# A nanobody on a sigma-70 region 2 surface

The surface this nanobody covers consists of two helical stretches and the short loop between them, where hydrophobic side chains lie among polar and charged ones. It belongs to an RNA polymerase sigma-70 region 2 domain-containing protein from Sphingomonadaceae, and the sequence used may be just one domain.

Target sequence: MPAQSAQSALPPLPHLPQRLEVTARRFAAMPREDAESAIDLQVAVAIREWRVSDATFWQRVKFRSRMIRTATSHRSSTARKE

Starting nanobody: QVQLQESGGGLVQAGGSLRLSCTYSGQNFSTYMSGWFRQAPGKERETVATIFVIGGVIQYADAVKGRFTISRDNAKDTVYLEMNSLKPEDTAVYYCASRPIGNPPNEAQNWGQGTQVTVSS

This is the structural model for those sequences.
């Protein structure tokens, strides 16, 4: 059977939560300053181009990556308490 | 019927100031991105200032940085552009625009009617 193309439609809603989570986890694995500088550049480009969906995506990636970092740090701290 | 309504334009001498207002009709001012654009005769419309509510991000065109300030008053469904140190090059019709929550990628923007700003030498 031939490999299925990944070119199914890219509707914003059905794929956005999965894409957001994968992307945020990649950025959370980088040094925070490098990650947020790269994300902020993407936000700035999207705003300049008046692309509200892209700007929203990148800001939510930024905020989600911060949540992932905090949860990872909290989990490590909680494990040490025992 | 009523959409976005700009006001505050007029004739001012160079070095002067004006404050533009853009009021969204009704109380459904649920937009993620608002901005001011301008178009001078014979030129293409250009972005002047944009405010994006997620994270509070503001952008200005290089030509207006330090002179213009964009702000929002969500209680009044109004976006402002305070223009200081005006130059003849700022002469244009100024338009406000917004994008509401949940826009598809290719949807039309909401535009106002425009307000003329003329800066005399």

Every structure and binding change described here is a computer prediction, not a laboratory observation. Numbering runs sequentially along each chain, without an antibody scheme.

The covered surface extends from target Val43 to Gln59, with Trp50 and Arg51 in the loop. All changes are made in the binder. Each mutant is built on and compared with the reference, meaning the best design so far, which at first is the starting nanobody.

## CDR3 and the target's loop

Q: Binder Ala108, in CDR3, makes no lasting contact with the target. What does p.Ala108Pro do?

A: Predicted binding is improved, and this mutant becomes the reference. Pro108 rests against target Trp50, and binder Asn106 now reaches target Arg51. Proline's ring suits an aromatic face, and its rigidity may also steady the loop.

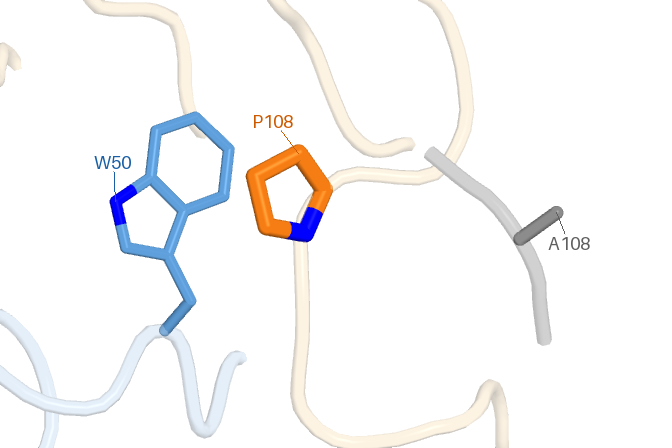
The p.Ala108Pro change beside target Trp50, with the old binder overlaid on the new pose, the old side chain gray, the new one orange and target residues blue. In every panel, a dashed line is a polar contact in that particular model; the text goes by what most predictions agree on, which may be fewer bonds.

Q: Binder Met33, in CDR1, lies against target Ile47, Trp50 and Val52, and Arg99, in CDR3, shares Trp50 and Val52. How do p.Met33Glu and p.Arg99Trp fare together?

A: The mutant is expected to be a much weaker binder, with no reliable placement on the target. Burying a charge in this hydrophobic patch is probably costly, though the bulky tryptophan could also be responsible.

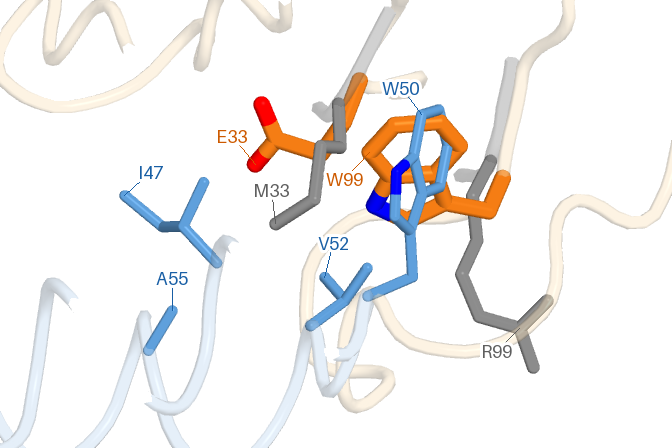
Changes p.Met33Glu and p.Arg99Trp overlaid on the reference pose, with target Ile47, Trp50, Val52 and Ala55.

Q: Binder Asn103, in CDR3, has no steady partner on the target. What follows from p.Asn103Leu?

A: It underperforms in silico. Leu103 only grazes target Ser53, so its greasy side chain probably stays exposed for little return.

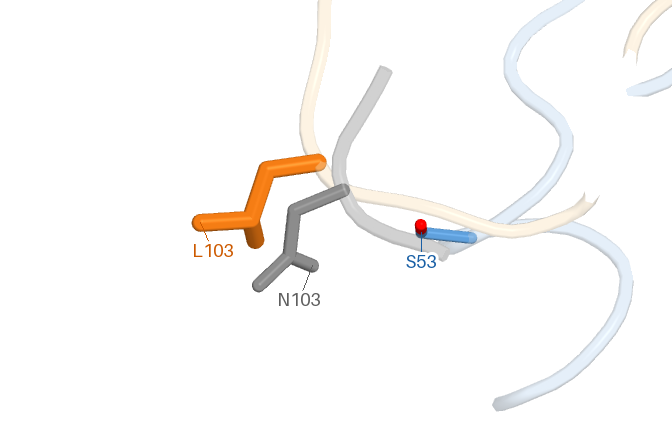
Change p.Asn103Leu near target Ser53.

Q: Binder Pro108 sits against target Trp50. What happens with p.Pro108Tyr?

A: This change is predicted to be very harmful, and the complex no longer has a dependable arrangement. Aromatic rings can stack, but tyrosine may be too large for this spot, and it gives up proline's backbone constraint.

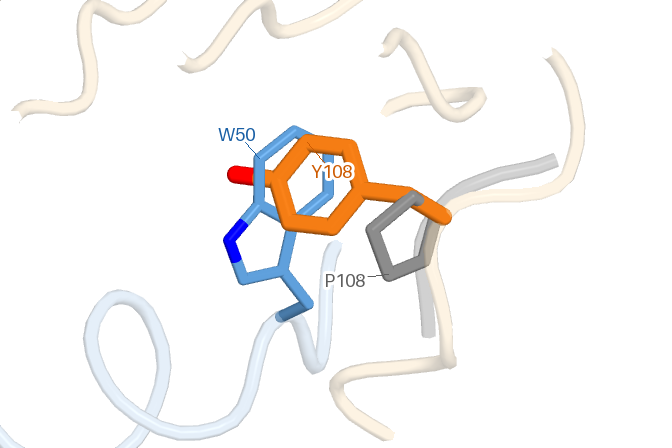
Change p.Pro108Tyr overlaid on the reference pose beside target Trp50.

## The helix contacts and the surroundings of target Trp50

Q: Binder Val57, in CDR2, touches target Ile47, while Ser98, in CDR3, just brushes Trp50. What comes of p.Val57Ile with p.Ser98Met?

A: Predicted binding is sharply reduced, and no binding position can be trusted. Both side chains grow, so crowding is plausible, but neither change can be singled out.

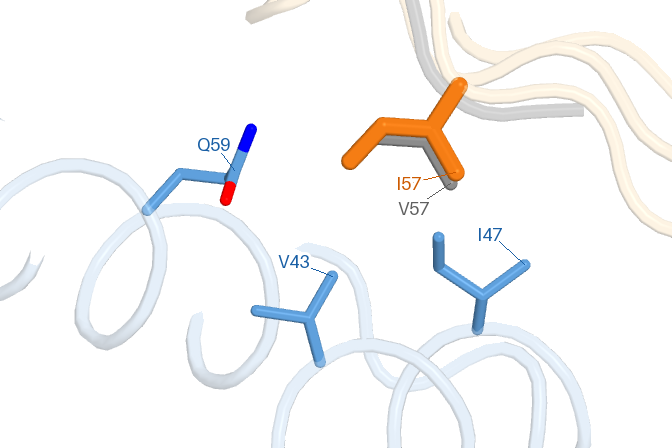
Change p.Val57Ile with target Val43, Ile47 and Gln59.

Q: Binder Ser34, in CDR1, lightly touches target Trp50, and Pro104, in CDR3, has no stable target contact. How does p.Ser34Ala with p.Pro104Ile compare?

A: The pair is expected to hurt. Ala34 keeps the faint touch and Ile104 finds no partner, so the contacts do not explain the loss.

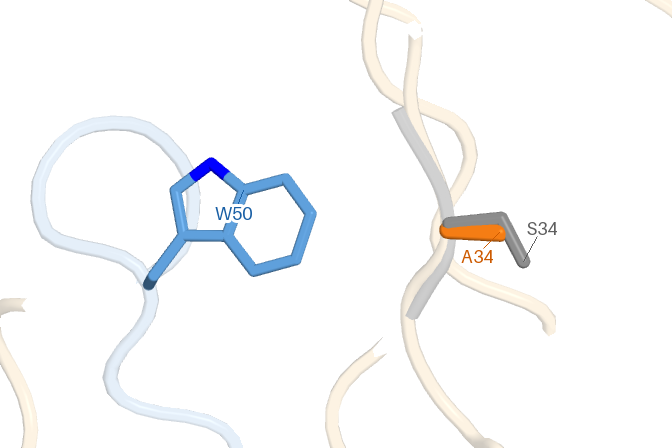
Change p.Ser34Ala beside target Trp50.

Q: Binder Pro105, in CDR3, also lacks a regular target contact. What is the effect of p.Pro105Asn?

A: This mutant is expected to be a weaker binder. Asn105 makes only glancing contact with target Trp50. The proline may matter for holding the loop's shape.

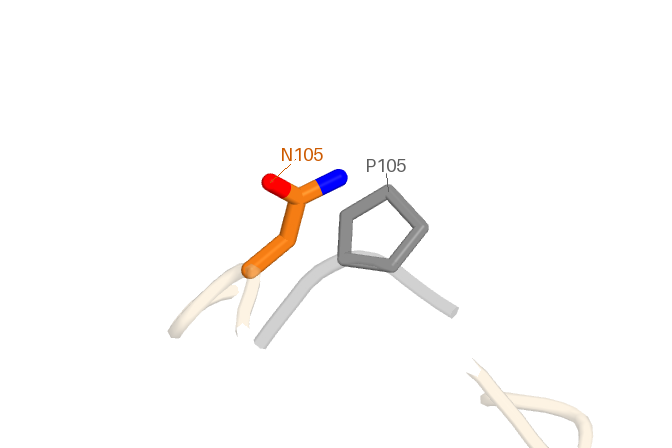
Change p.Pro105Asn, with no target residue close enough to draw.

Q: Binder Val57 leans on target Ile47. What does p.Val57Thr do?

A: It underperforms badly in silico and yields no credible complex. Threonine has nearly valine's shape but replaces a methyl with a hydroxyl, which suggests that the contact with Ile47 needs a nonpolar surface.

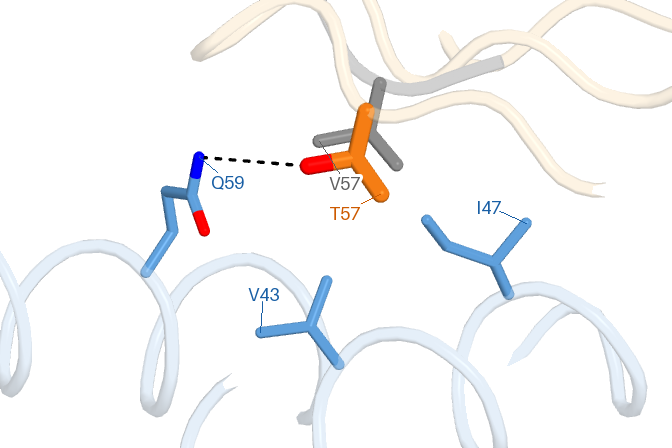
Change p.Val57Thr with target Val43, Ile47 and Gln59.

Q: Binder Gly35, in CDR1, skims target Trp50, and Val57 meets Ile47. What about p.Gly35Leu with p.Val57Ile?

A: Together they are predicted to be very harmful, leaving the binder's position uncertain. Leucine may not fit where glycine sat. However, both mutants carrying Ile57 fare poorly, and since it is never tested alone, the cause stays open.

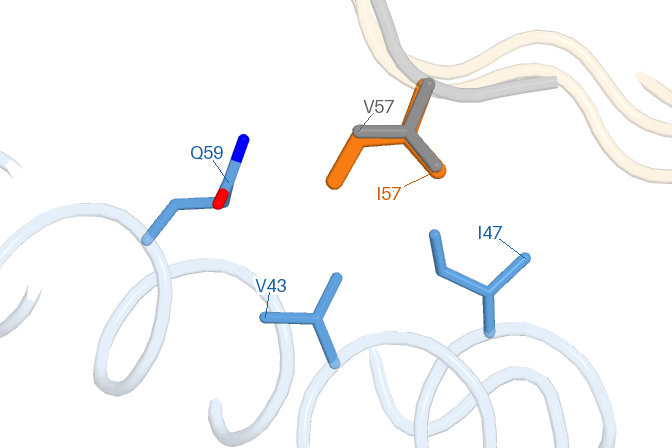
Change p.Val57Ile overlaid on the reference pose, with target Val43, Ile47 and Gln59.

Q: Binder Ile54, in CDR2, contacts target Thr56 and Gln59, and its backbone hydrogen-bonds to that glutamine. How does p.Ile54Tyr fare?

A: Predicted binding is greatly reduced, with no convincing docked structure. The larger ring may push CDR2 off the helix, disturbing both the packing and the hydrogen bond.

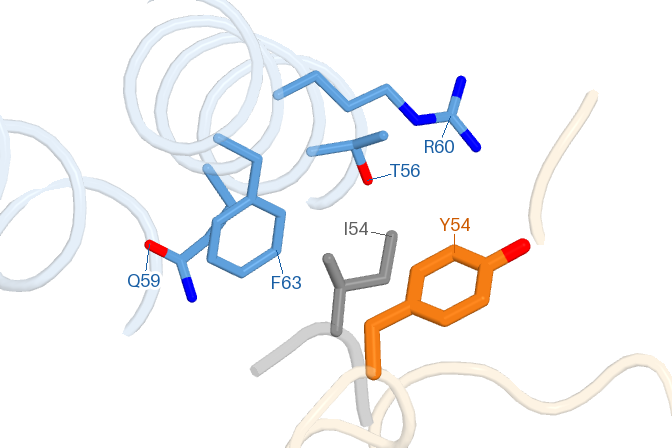
Change p.Ile54Tyr overlaid on the reference pose, with target Thr56, Gln59, Arg60 and Phe63.

## Around target Val52

Q: Binder Met33 covers target Ile47, Trp50 and Val52, and Ile101, in CDR3, touches Thr56. What results from p.Met33Leu with p.Ile101Met?

A: The mutant outperforms the reference in silico and replaces it. Leu33 keeps the same partners, while Met101 reaches target Val52 and Ser53 as well as Thr56. Binder Thr50 loses its contact with target Ile47. Methionine's longer reach may help, as may leucine's firmer shape, but their contributions cannot be separated.

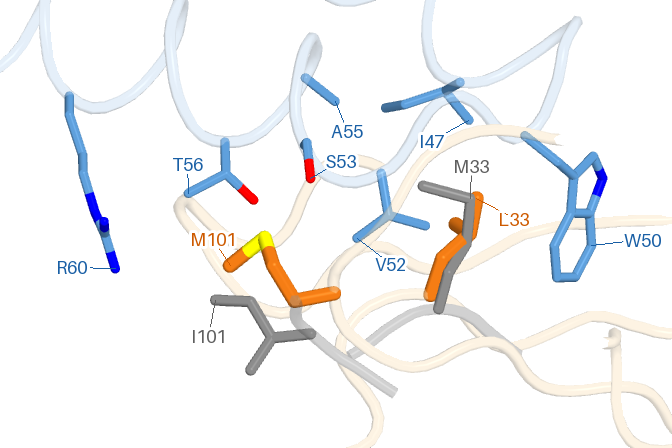
Changes p.Met33Leu and p.Ile101Met, with target residues including Ile47, Trp50, Val52, Ser53 and Thr56.

Q: Binder Pro100, in CDR3, has marginal contact with target Val52. What does p.Pro100Ser bring?

A: It is expected to help, and is carried into the reference. Ser100 touches Val52 just as faintly, so contacts offer no explanation. A freer backbone might let neighbouring residues settle better.

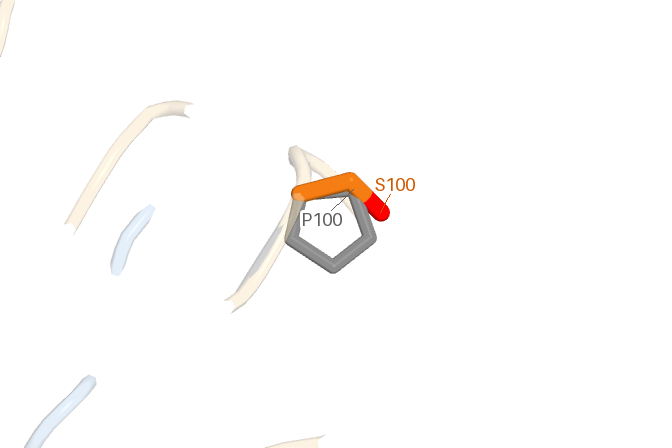
Change p.Pro100Ser, with no target residue near enough to draw.

Q: Binder Tyr32, in CDR1, rests on target Val52, while Phe52, in CDR2, spans Ile47, Ala55, Thr56 and Gln59. How do p.Tyr32His and p.Phe52Ile perform together?

A: The mutant is expected to be a far weaker binder, and its placement becomes unreliable. Both side chains shrink and histidine is more polar, so lost hydrophobic coverage at either position is a likely cause.

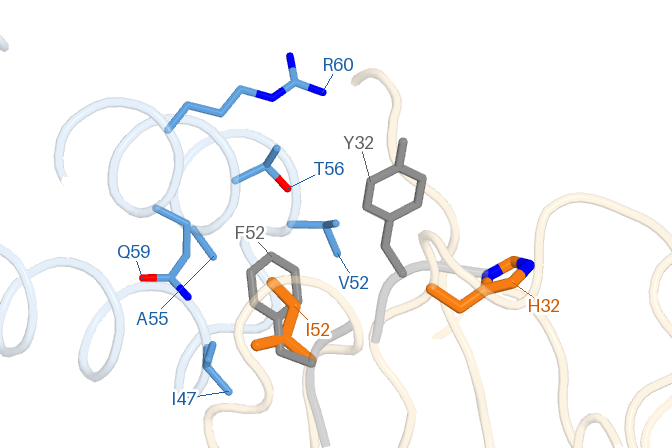
Changes p.Tyr32His and p.Phe52Ile, with target residues including Ile47, Val52, Ala55, Thr56 and Gln59.

## The CDR3 rim and the neighbouring loops

Q: Binder Arg99 lies along target Trp50 and Val52, and Asn106, in CDR3, meets Arg51. What is the effect of p.Arg99Ala with p.Asn106Arg?

A: Predicted binding is essentially unchanged, and the reference stays. Ala99 keeps Trp50 but loses Val52. Arg106 forms a salt bridge with target Glu49, yet sits near the like charge of Arg51. Gains and losses may cancel.

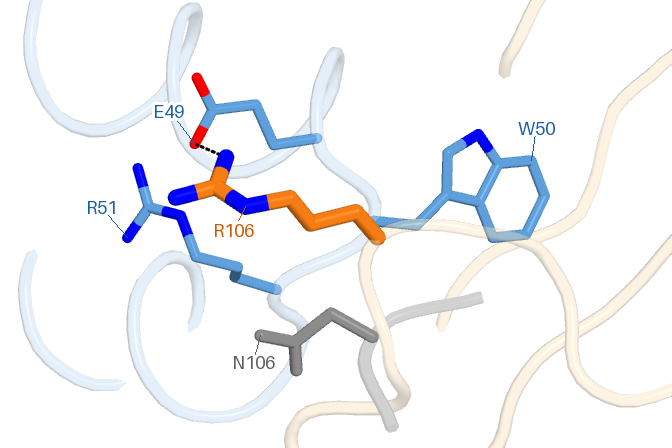
Change p.Asn106Arg with target Glu49, Trp50 and Arg51.

Q: Binder Asn103 has no lasting target contact. What does p.Asn103Ser do?

A: It is predicted to be harmless, but offers no gain and is not kept. Ser103 also stays clear of the target. Given the leucine result, this position seems to prefer small polar residues.

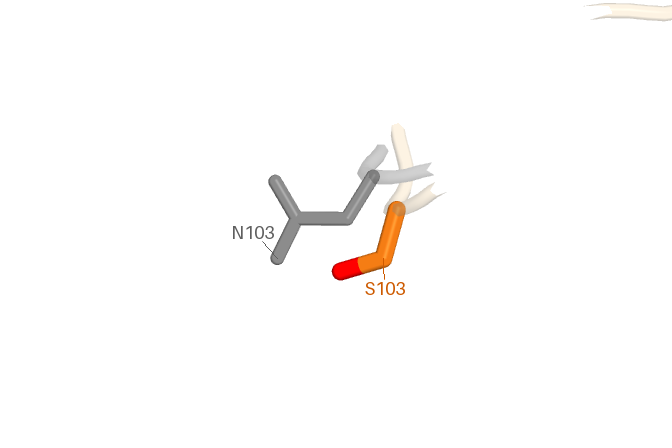
Change p.Asn103Ser, with no target residue in drawing range.

Q: Neither binder Asn103 nor Pro104 steadily touches the target. What if p.Asn103Ser is combined with p.Pro104Thr?

A: The mutant performs about level with the reference in silico and is not adopted. Neither new residue engages the target, and binder Met101 loses contact with target Val52. This part of the loop probably faces solvent, where polar residues are comfortable.

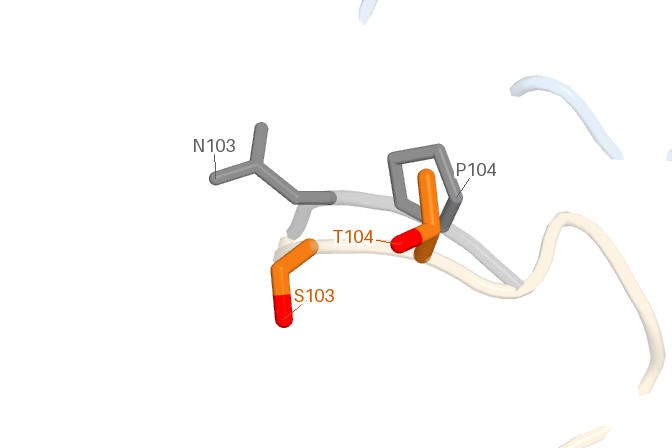
Changes p.Asn103Ser and p.Pro104Thr, with no target residue close enough to show.

Q: Binder Phe52 bridges target Ile47, Ala55, Thr56 and Gln59. What follows from p.Phe52Gln?

A: It is expected to hurt severely, and no trustworthy complex emerges. A flexible polar amide probably cannot replace the broad nonpolar ring between the helical stretches, a reading consistent with the earlier Ile52 mutant.

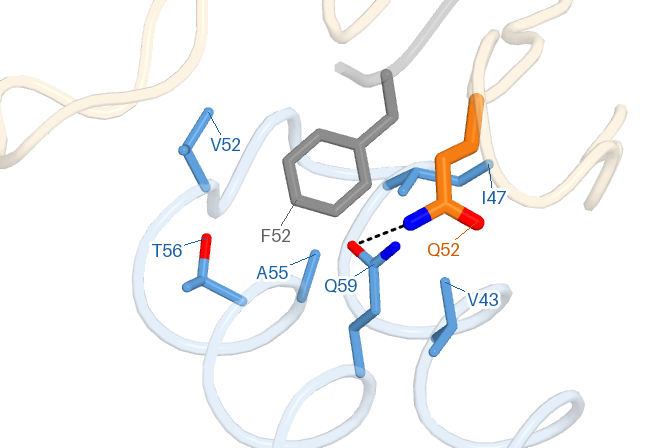
Change p.Phe52Gln, with target residues including Ile47, Ala55, Thr56 and Gln59.

Q: Binder Gly35 and Glu107, the latter in CDR3, each graze target Trp50. How does p.Gly35Asp with p.Glu107Tyr fare?

A: The pair underperforms heavily in silico, without a well-defined binding position. Both mutants that replace Gly35 do poorly, hinting at little room there, but each has a second change, and Tyr107 could itself crowd Trp50.

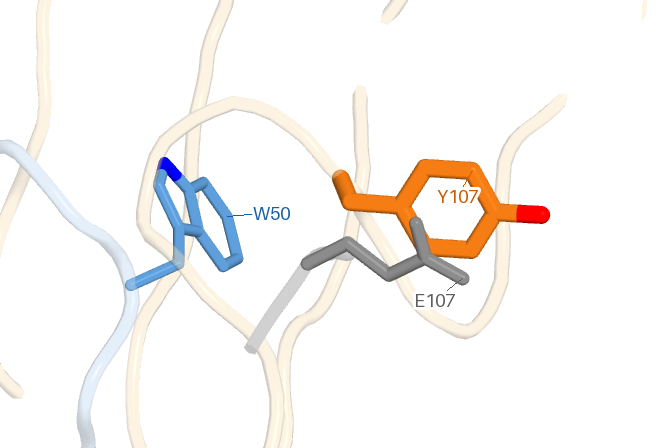
Change p.Glu107Tyr overlaid on the reference pose beside target Trp50.

## The interface as a whole

The best design carries p.Met33Leu, p.Pro100Ser, p.Ile101Met and p.Ala108Pro. It is expected to be a much stronger binder than the starting nanobody, and its interface is modelled with confidence.

Final nanobody: QVQLQESGGGLVQAGGSLRLSCTYSGQNFSTYLSGWFRQAPGKERETVATIFVIGGVIQYADAVKGRFTISRDNAKDTVYLEMNSLKPEDTAVYYCASRSMGNPPNEPQNWGQGTQVTVSS

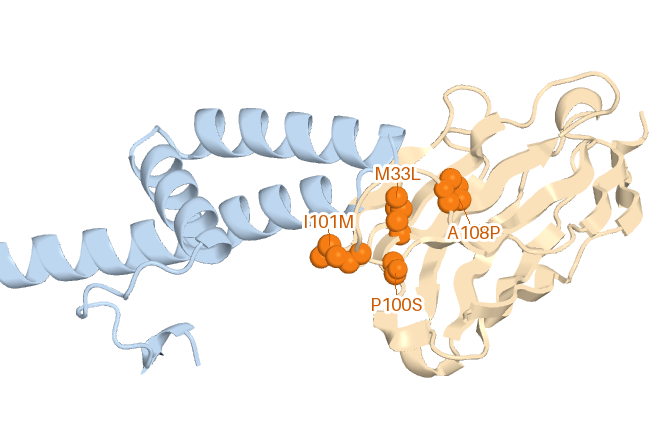
The final complex, with the target pale blue, the binder pale orange and side chains that differ from the start as orange spheres.

The predictions favor close, largely nonpolar cover for target Ile47, Trp50 and Val52. Binder Leu33 touches all three. Phe37, Thr50, Arg99 and Pro108 gather around target Trp50, while Tyr32, Arg99 and Met101 cover target Val52. Compact proline is preferred at binder position 108, and a flexible hydrophobic residue fits at 101.

Along the helices, they favor an aromatic ring at binder position 52, isoleucine over tyrosine at 54 and nonpolar valine at 57. Hydrogen bonds supplement this packing: the backbones of binder Ile54 and Gly102 bond to target Gln59 and Ser53 respectively, and binder Gln59 bonds to the backbone of target Ala44. Within CDR3, serine is favored at 100 and proline at 105, while small polar residues are tolerated at 103 and 104.

The predictions argue against polar replacements at binder positions 52 and 57, tyrosine at 54 or 108, and leucine at 103. On the less certain evidence of paired changes, they also discourage a charge at 33 and added bulk at 35 or elsewhere around target Trp50.